# Shaping a nanobody against SpoIIID

The target is the sporulation transcriptional regulator SpoIIID from Clostridia.

Target sequence: MKGLPEERTIRLAQYMIEQKATVRQTAARFGISKSTVHKDITTRLQKLNTELYERVQTVLQVNKRERHIRGGRATQAKYRAEAAQRRGEK

Starting nanobody, numbered sequentially along the chain: QVQLQESGGGSVQAGGSLKLSCAASGRISIILKMGWFRQAPGQDREFVATISYIGRTKYADSVKGRFTISRDNAKNTGYLQMNSLKPEDTAVYYCAARDVLGGSSTYSFDYWGQGTQVTVSS

Co-folded model of the target and the binder:
């Protein structure tokens, strides 16, 4: 259970960027509250790594704009289908 | 993959203005940064400006105060407003884009346009 908050913040950021995950999806994945995720990726991440902060904020803003059309589940299904297609060719 | 299409290039007298556009199209991608680069004959491609999705900008010293980069995130389109143009601004201008999953180098970009000619006459 113990780990440096900085290490957790980087792991959250990487997950969110790669999966295009929402705050809620990230909180569920890591077993922490949405408010903890939010504090990590706003205040803490901005001080730790400005580039990762920018990428996470970009993902969040895109997800917010697409929420009505796509939903988080639809977005995740798309990424899974693309990954399965690549491996499924064999 | 993302395709970039530039427009707005042309010829203008020194002191004039031009506005370049770069429309991104193709498969779904989150464009983290858009940028403009330029290349004059016999020279290496040089950085002009970048803008991130959240609006952070950077400019080459040679264009600060004269050029303004902007983007419309809803249209996936970037713009370069070029004012007070000088003959040394004559070059082919390239639009570039970085995917949110792309590399972290300041000048590393995943997609490039074909370029548009800007010619500034004295």
């Amino acid at each position: 259970m113990k780990g440096l908050p900085e290490e957790r913040t980087i792991r959250l950021a990487q997950y969110m960027i790669e999966q295009k995950a929402t705050v809620r999806q990230t909180a569920a994945r890591f077993g922490i509250s949405k408010s903890t995720v939010h504090k990590d990726i706003t205040t803490r991440l901005q001080k730790l790594n400005t580039e990762l902060y920018e990428r996470v904020q970009t993902v969040l803003q895109v997800n917010k704009r697409e929420r009505h059309i796509r939903g988080g589940r639809a977005t995740q299904a798309k990424y899974r289908a693309e990954a399965a297609q690549r491996r499924g060719e064999k | 993959q993302v395709q970039l299409q530039e427009s707005g290039g042309g010829s203008v007298q020194a002191g004039g203005s031009l506005k370049l556009s770069c429309a991104a199209s193709g498969r779904i991608s989150i464009i983290l940064k858009m940028g403009w680069f330029r290349q004059a004959p016999g020279q290496d491609r040089e950085f002009v400006a970048t803008i991130s999705y959240i609006g952070r900008t950077k400019y080459a010293d040679s264009v600060k105060g004269r050029f303004t980069i902007s983007r419309d995130n809803a249209k996936n389109t970037g713009y370069l407003q070029m004012n007070s143009l000088k003959p040394e601004d004559t070059a082919v201008y390239y639009c570039a884009a970085r995917d949110v999953l792309g590399g972290s180098s300041t000048y590393s970009f995943d997609y490039w346009g074909q370029g548009t000619q800007v010619t500034v006459s004295s």

Every complex described here is a computer model, and every binding outcome is predicted from those models, not measured.

## CDR3, CDR2 and the target's E54 and R55

The first variant is D99Q, in the binder's CDR3, where the aspartate only grazes target R55. Predicted affinity decreases, so the starting design remains the baseline, the best design so far and the one each variant is made from. The glutamine brushes target R86, and binder V100 gains contact with target T58. Losing a negative charge near the positive R55 may be the cost, though such faint contacts say little.

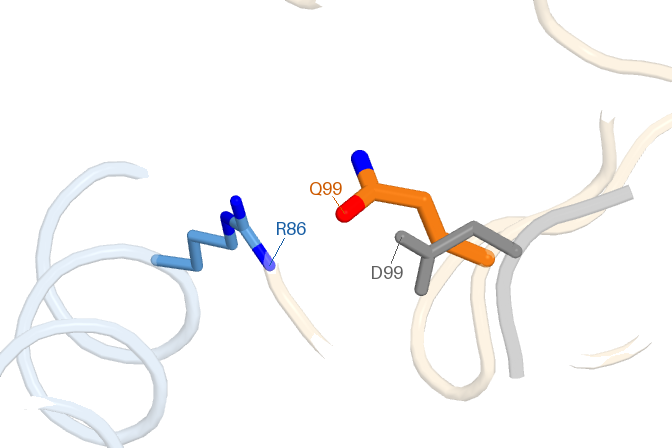
D99Q near target R86, with the old side chain in gray, the new one in orange and target residues in blue. In every panel, a dashed line is a polar contact in that particular model; the text goes by what most predictions agree on, which may be fewer bonds.

S52N changes a CDR2 serine that sits against target E54 and hydrogen-bonds to it. This variant is predicted to bind far more weakly. No reliable pose emerges, so there are no new contacts to inspect. Asparagine can also donate hydrogen bonds, but its larger amide may not fit where the hydroxyl does.

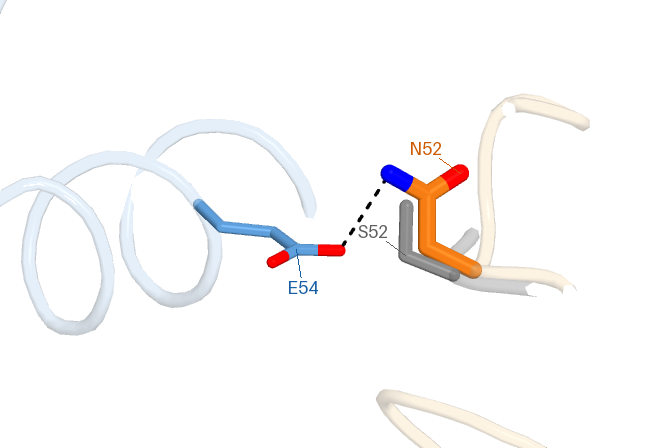
S52N beside target E54.

Back in CDR3, V100W replaces a valine that rests on target R55 and hydrogen-bonds to it through the backbone. Predicted binding is essentially unchanged, and valine stays. The tryptophan spreads across target I17, R55, T58 and V59, but the backbone bonds from binder positions 100 and 103 to R55 disappear. Binder L32 also loses target E54, and binder L101 loses target I17. The gains and losses plausibly cancel.

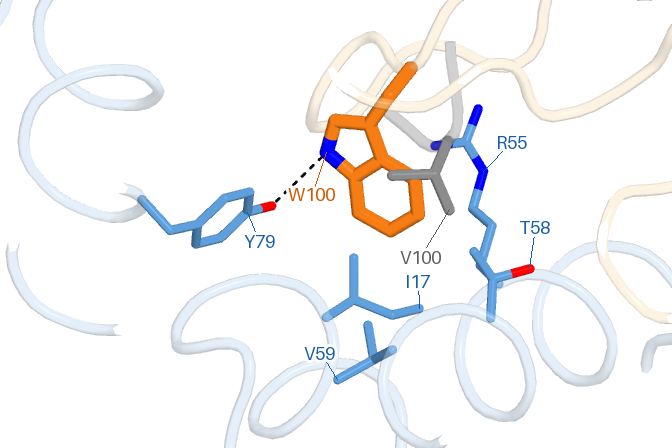
V100W with target I17, R55, T58, V59 and Y79.

S52R puts a positive charge in place of the binder serine that hydrogen-bonds to target E54. The change is predicted to diminish binding, and the complex cannot be modelled with confidence. Arginine can pair with glutamate only if the geometry allows, and this position may be too cramped. Size alone is not the explanation, since the smaller asparagine fares worse.

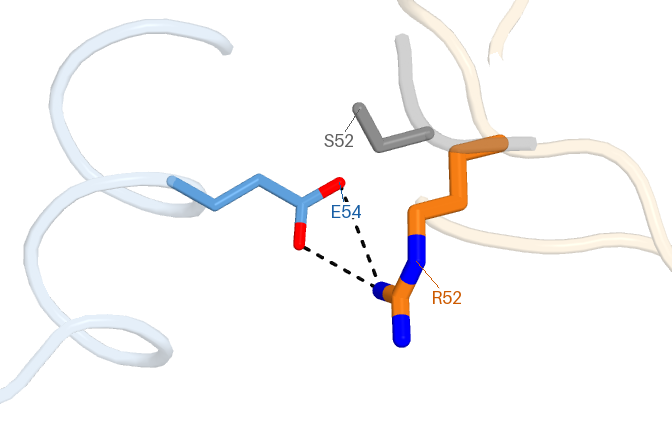
S52R beside target E54.

R98K alters a CDR3 arginine that forms a salt bridge with target E51 while lying near the like charge of target R55. Predicted affinity increases, and K98 enters the baseline. The lysine lacks the salt bridge and is still close to R55, while binder I30 picks up target V59. A smaller charged group may be easier to fit beside R55, but the contacts do not clearly explain the gain.

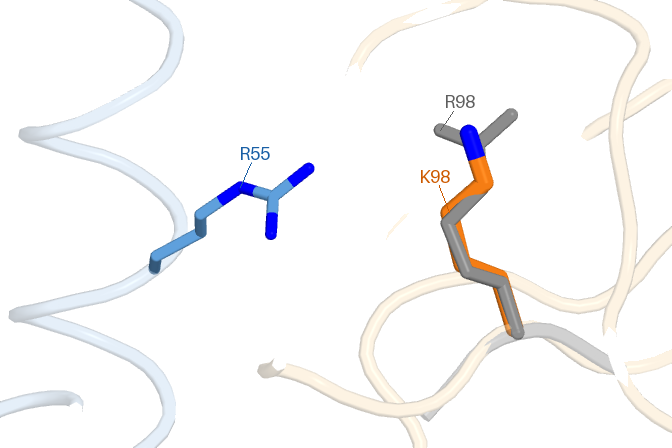
R98K near target R55, with the old binder laid onto the new pose.

V100L lengthens the binder valine that lies against target R55 and bonds to it through the backbone. This variant is predicted to bind more tightly and becomes the baseline. Leucine reaches target I17, T58 and V59 while keeping both interactions with R55. Elsewhere, binder S52 and I54 settle against target E54 and Q57 respectively, and binder I30 lets go of V59. Leucine seems to cover the same largely nonpolar patch as tryptophan without sacrificing the loop's hydrogen bonds.

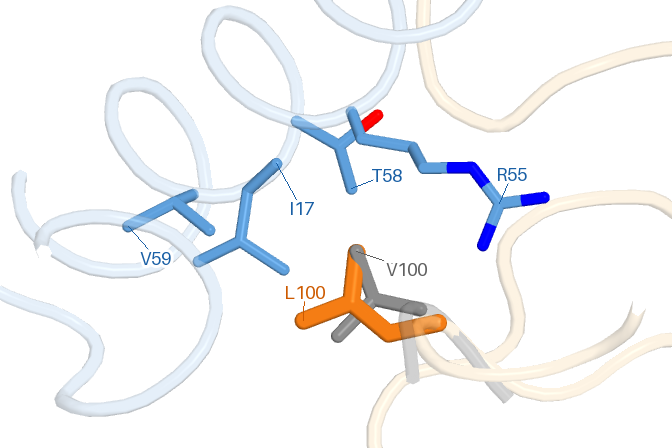
V100L with target I17, R55, T58 and V59.

## The CDR3 loop and its neighbors along the helix

S104R changes a CDR3 serine that only skims target E51 and R55. Predicted binding is about the same, so the change is not kept. The arginine lies against target E51 and L52 and makes a salt bridge with E51. An ion pair at the edge of an interface often barely repays the cost of taking its charges out of water, which may be the case here.

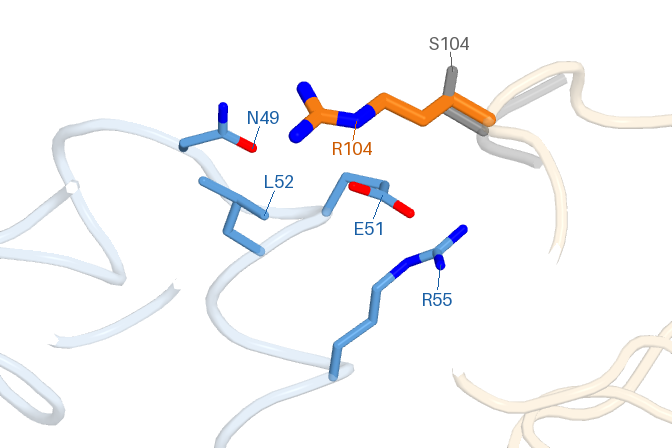
S104R with target N49, E51, L52 and R55, the old binder laid onto the new pose.

L32S+I54K+G103A alters all three binder loops. L32 in CDR1 leans on target R55, I54 in CDR2 covers target E54, Q57 and Q61, and G103 in CDR3 makes a backbone hydrogen bond to R55. Predicted affinity decreases sharply, and no dependable pose is found. Losing hydrophobic packing or restricting the glycine's backbone could each do harm, but their effects cannot be separated.

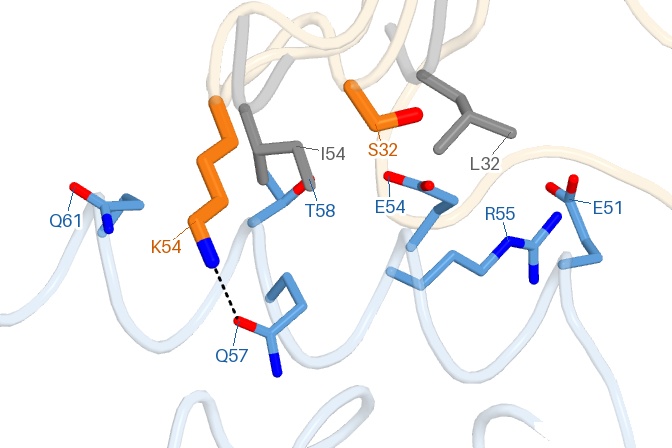
The I54K and L32S changes with target E51, E54, R55, Q57, T58 and Q61.

G102W adds an indole ring to a CDR3 glycine whose backbone hydrogen-bonds to target R55. The variant is inferior by the score. The pose shifts, and the tryptophan hardly reaches target R55 and K90. Binder positions 102 and 103 lose their bonds to R55, and binder L100 leaves target I17 and V59. Binder I30 now meets target Y79, and binder D99 pairs with target R86, which also lies near the like charge of binder R27. The loop apparently trades central contacts for less useful ones.

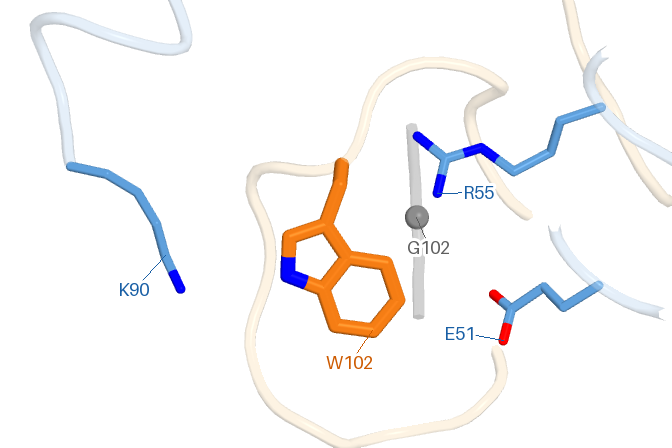
G102W with target E51, R55 and K90, the old binder laid onto the new pose.

In CDR2, I54N swaps the isoleucine lying across target E54, Q57 and Q61 for a polar residue of similar size. Predicted binding is greatly reduced. The asparagine keeps only a glancing contact with Q61, and binder S52 loses its hold on target E54, although binder L32 gains contact there. Glutamate and glutamine have hydrocarbon stems beneath their polar tips, which probably explains why this stretch of helix suits a hydrophobic partner.

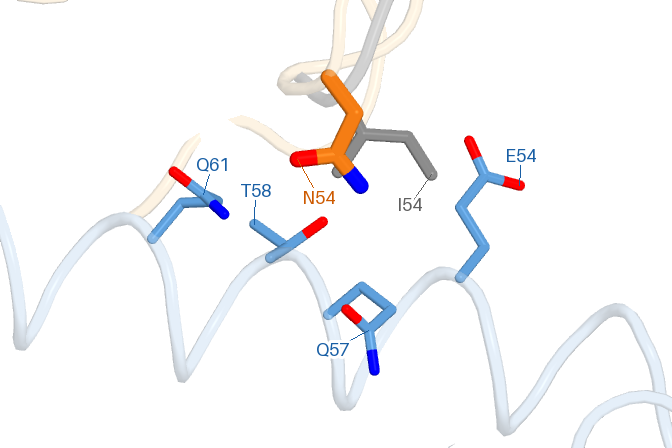
I54N with target E54, Q57, T58 and Q61.

I30G+G102E+G103S changes a CDR1 isoleucine touching target K20 and V62, along with both CDR3 glycines that bond to target R55. The combination is predicted to bind far more weakly, and its placement on the target is uncertain. Lost packing and a less flexible CDR3 are both plausible causes, and no single change can take the blame.

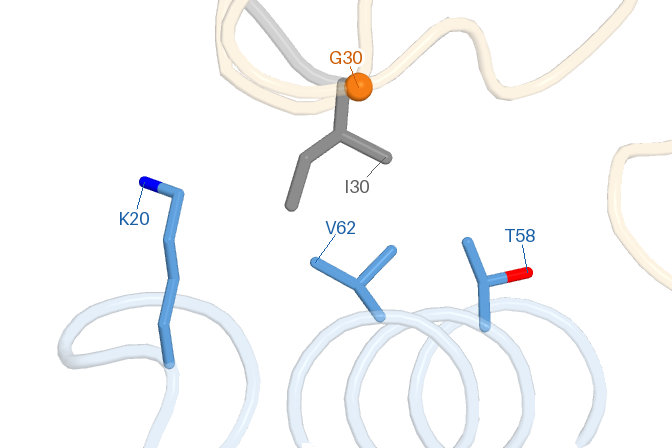
The I30G change with target K20, T58 and V62, the variant laid onto the earlier design's pose.

L100Y puts an aromatic ring where the binder's leucine contacts target I17, R55, T58 and V59. Predicted affinity decreases steeply. Tyrosine keeps I17, V59 and the backbone bond to R55, but no longer nestles against R55 or T58. Since the larger tryptophan roughly matches valine in the starting design, the trouble is more likely tyrosine's shape or polar hydroxyl than bulk alone.

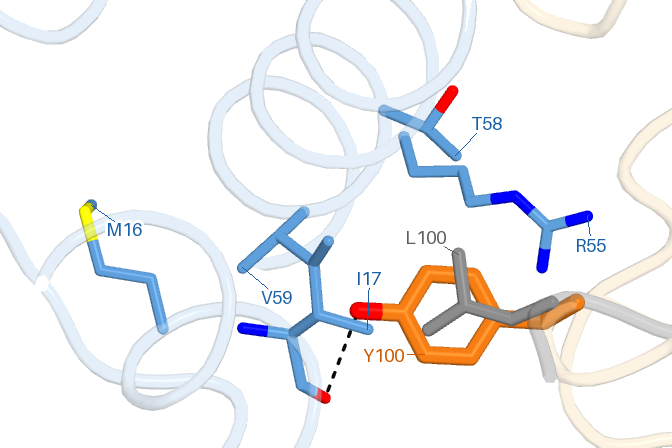
L100Y with target M16, I17, R55, T58 and V59.

## Around target E54 and the I17 patch

K33R+S52A+R56Y combines changes in CDR1 and CDR2. Binder K33 only grazes target E54, binder S52 touches and hydrogen-bonds to it, and binder R56 brushes target T50 and E54. Together the changes are predicted to boost binding, and all three join the baseline.

R33 forms a salt bridge with target E54, A52 stays against that glutamate without a hydrogen bond, and Y56 lightly touches target Y53 and E54. Binder L32 also gains target E54, and binder I54 gains target T58. The salt bridge may more than replace the serine's bond, but no variant isolates it. Alanine's presence fits the idea that position 52 needs smallness more than a hydroxyl.

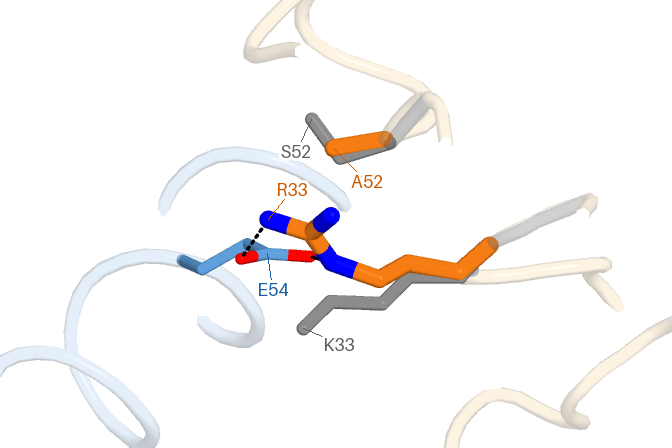
The S52A and K33R changes around target E54, with the old binder laid onto the new pose.

L100Y is tried on this new baseline, where the binder's leucine touches target I17, R55 and V59. Predicted binding is again greatly reduced. The tyrosine hydrogen-bonds to the backbone of target I17, contacts I17, K20 and V59, and keeps its own backbone bond to R55. As before, packing against R55 is lost, which suggests that an extra hydrogen bond cannot make up for leucine's fit.

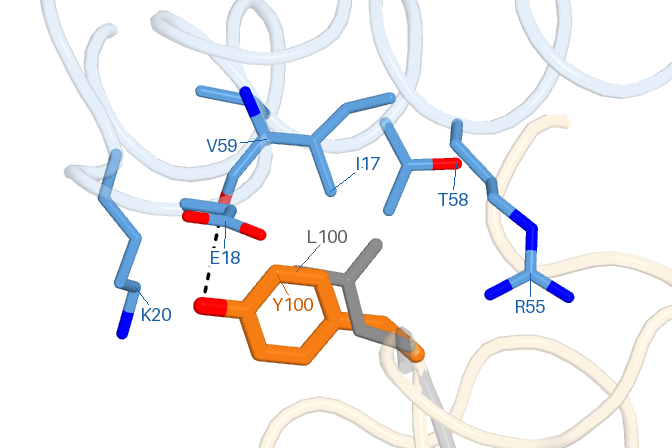
L100Y with target I17, E18, K20, R55, T58 and V59.

## The loops around target R55 and T58

I28L+L32G+L101V changes three binder residues. In CDR1, I28 has no consistent target contact, while L32 sits on target E54, R55 and T58. In CDR3, L101 just skims target I17 and R55. The variant is far inferior by the score. Neither L28 nor G32 holds a contact, and V101 makes a backbone bond to R55. Binder K98 is no longer near R55, and binder L100 loses I17. Removing the L32 side chain is the likeliest cause, though the other changes may contribute.

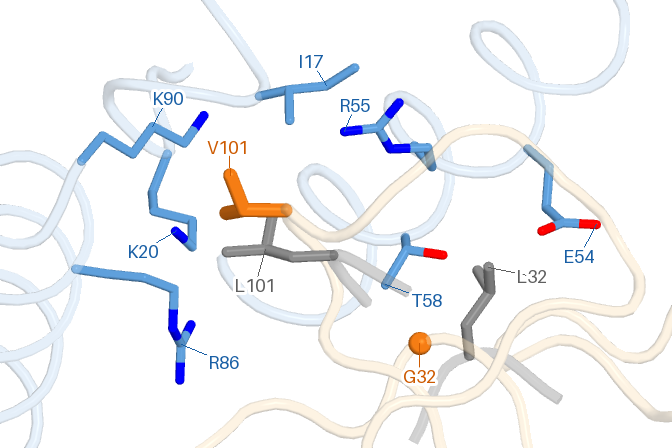
The L101V and L32G changes with target I17, K20, E54, R55, T58, R86 and K90.

L32I, on its own, replaces the binder leucine on target E54, R55 and T58 with its isomer. Predicted affinity decreases. Isoleucine retains R55 and T58 but loses E54. Because the two side chains are similarly hydrophobic, the position of the branch probably matters here.

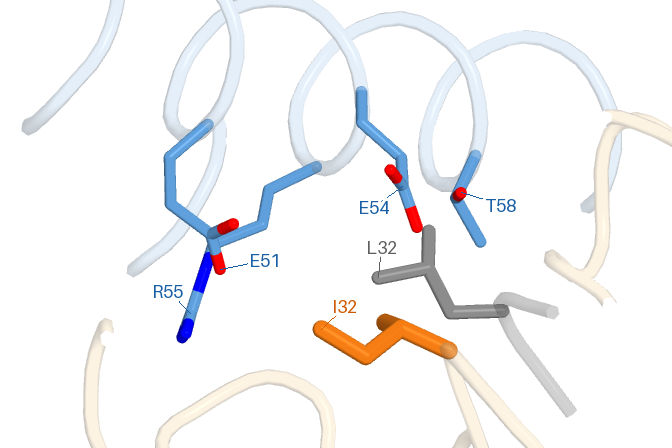
L32I with target E51, E54, R55 and T58.

Y53E puts an acid in place of the CDR2 tyrosine lying on target T58, Q61 and V62. This variant is predicted to bind much more weakly. The nanobody adopts a different pose, in which E53 touches and hydrogen-bonds to target Y15, makes a backbone bond to target Q19, and sits against target R29 in a salt bridge. The move suggests that the ring helps anchor the original pose on a surface with little to offer a carboxylate.

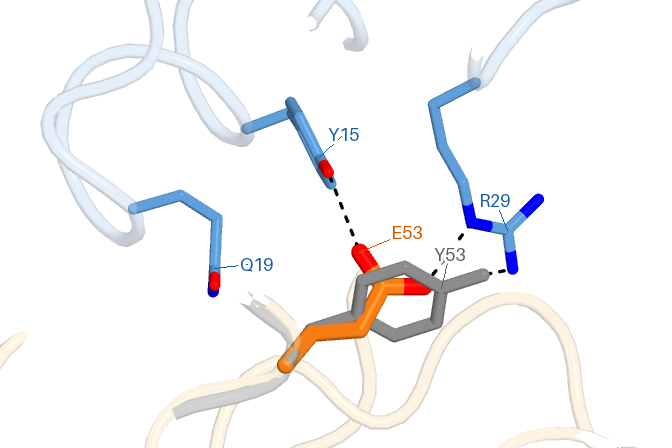
Y53E with target Y15, Q19 and R29, the old binder laid onto the new pose.

S29G removes the side chain of a CDR1 serine with no lasting target contact. Predicted binding is effectively unchanged, and the baseline keeps serine. Glycine makes no regular contact either, consistent with a position outside the working interface.

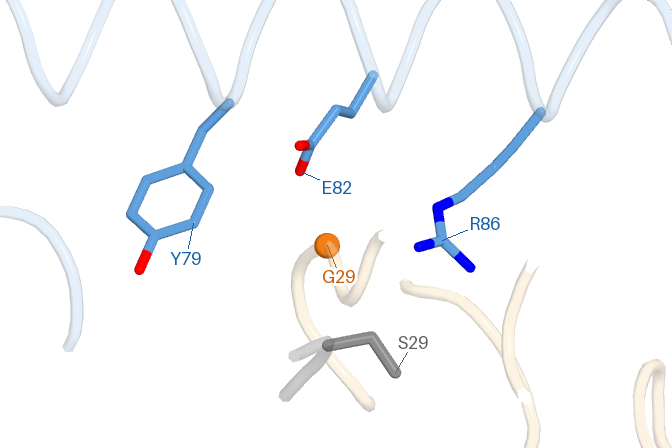
S29G with target Y79, E82 and R86.

G102A adds a methyl group to a CDR3 glycine that bonds to target R55 through its backbone. The change is predicted to diminish binding. That bond survives and binder K98 gains a salt bridge with target E51, but binder L100 loses target V59. Tryptophan at 102 also costs that contact, so even a small side chain here may disturb how the loop seats L100.

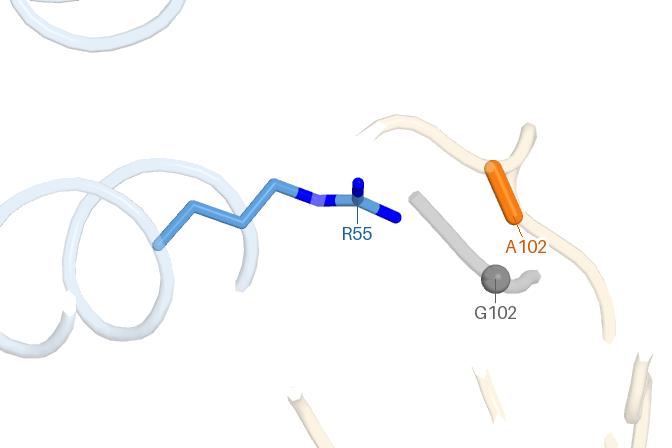
G102A beside target R55.

## The whole interface

The best design carries K33R+S52A+R56Y+R98K+V100L. It is predicted to bind far more tightly than the starting nanobody, and its interface is modelled with confidence.

Final sequence: QVQLQESGGGSVQAGGSLKLSCAASGRISIILRMGWFRQAPGQDREFVATIAYIGYTKYADSVKGRFTISRDNAKNTGYLQMNSLKPEDTAVYYCAAKDLLGGSSTYSFDYWGQGTQVTVSS

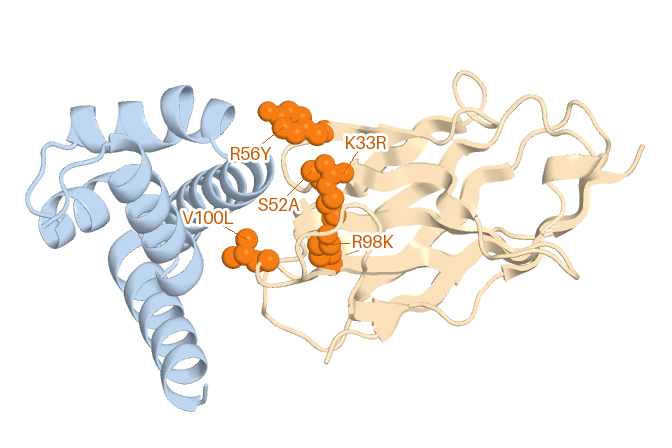
The final complex, with the target in pale blue, the binder in pale orange and the side chains that differ from the start as orange spheres.

The predictions favor a binder that lays well-fitted hydrophobic side chains along the target's helical surface from E54 to V62. Binder position 100 does best with leucine, which reaches target I17 and V59 while staying against R55. Leucine at 32, tyrosine at 53 and isoleucine at 54 cover the surface around target T58. Binder I30 extends the contact to target K20 and V62, though it is never changed alone.

On the polar side, the predictions favor a CDR3 backbone that hydrogen-bonds to target R55, with glycine at 102 and probably at 103. Target E54 is best served by binder R33 with a small residue at 52, a pairing tested only alongside Y56. Lysine is preferred to arginine at binder position 98.

The changes to avoid, by these predictions, are asparagine or arginine at binder position 52, an acid at 53, a polar residue at 54, different branching at 32, tyrosine at 100 and a side chain at 102. Salt bridges to target E51 bring no evident predicted benefit, and new polar contacts generally do not repay the loss of close packing at the center of the site.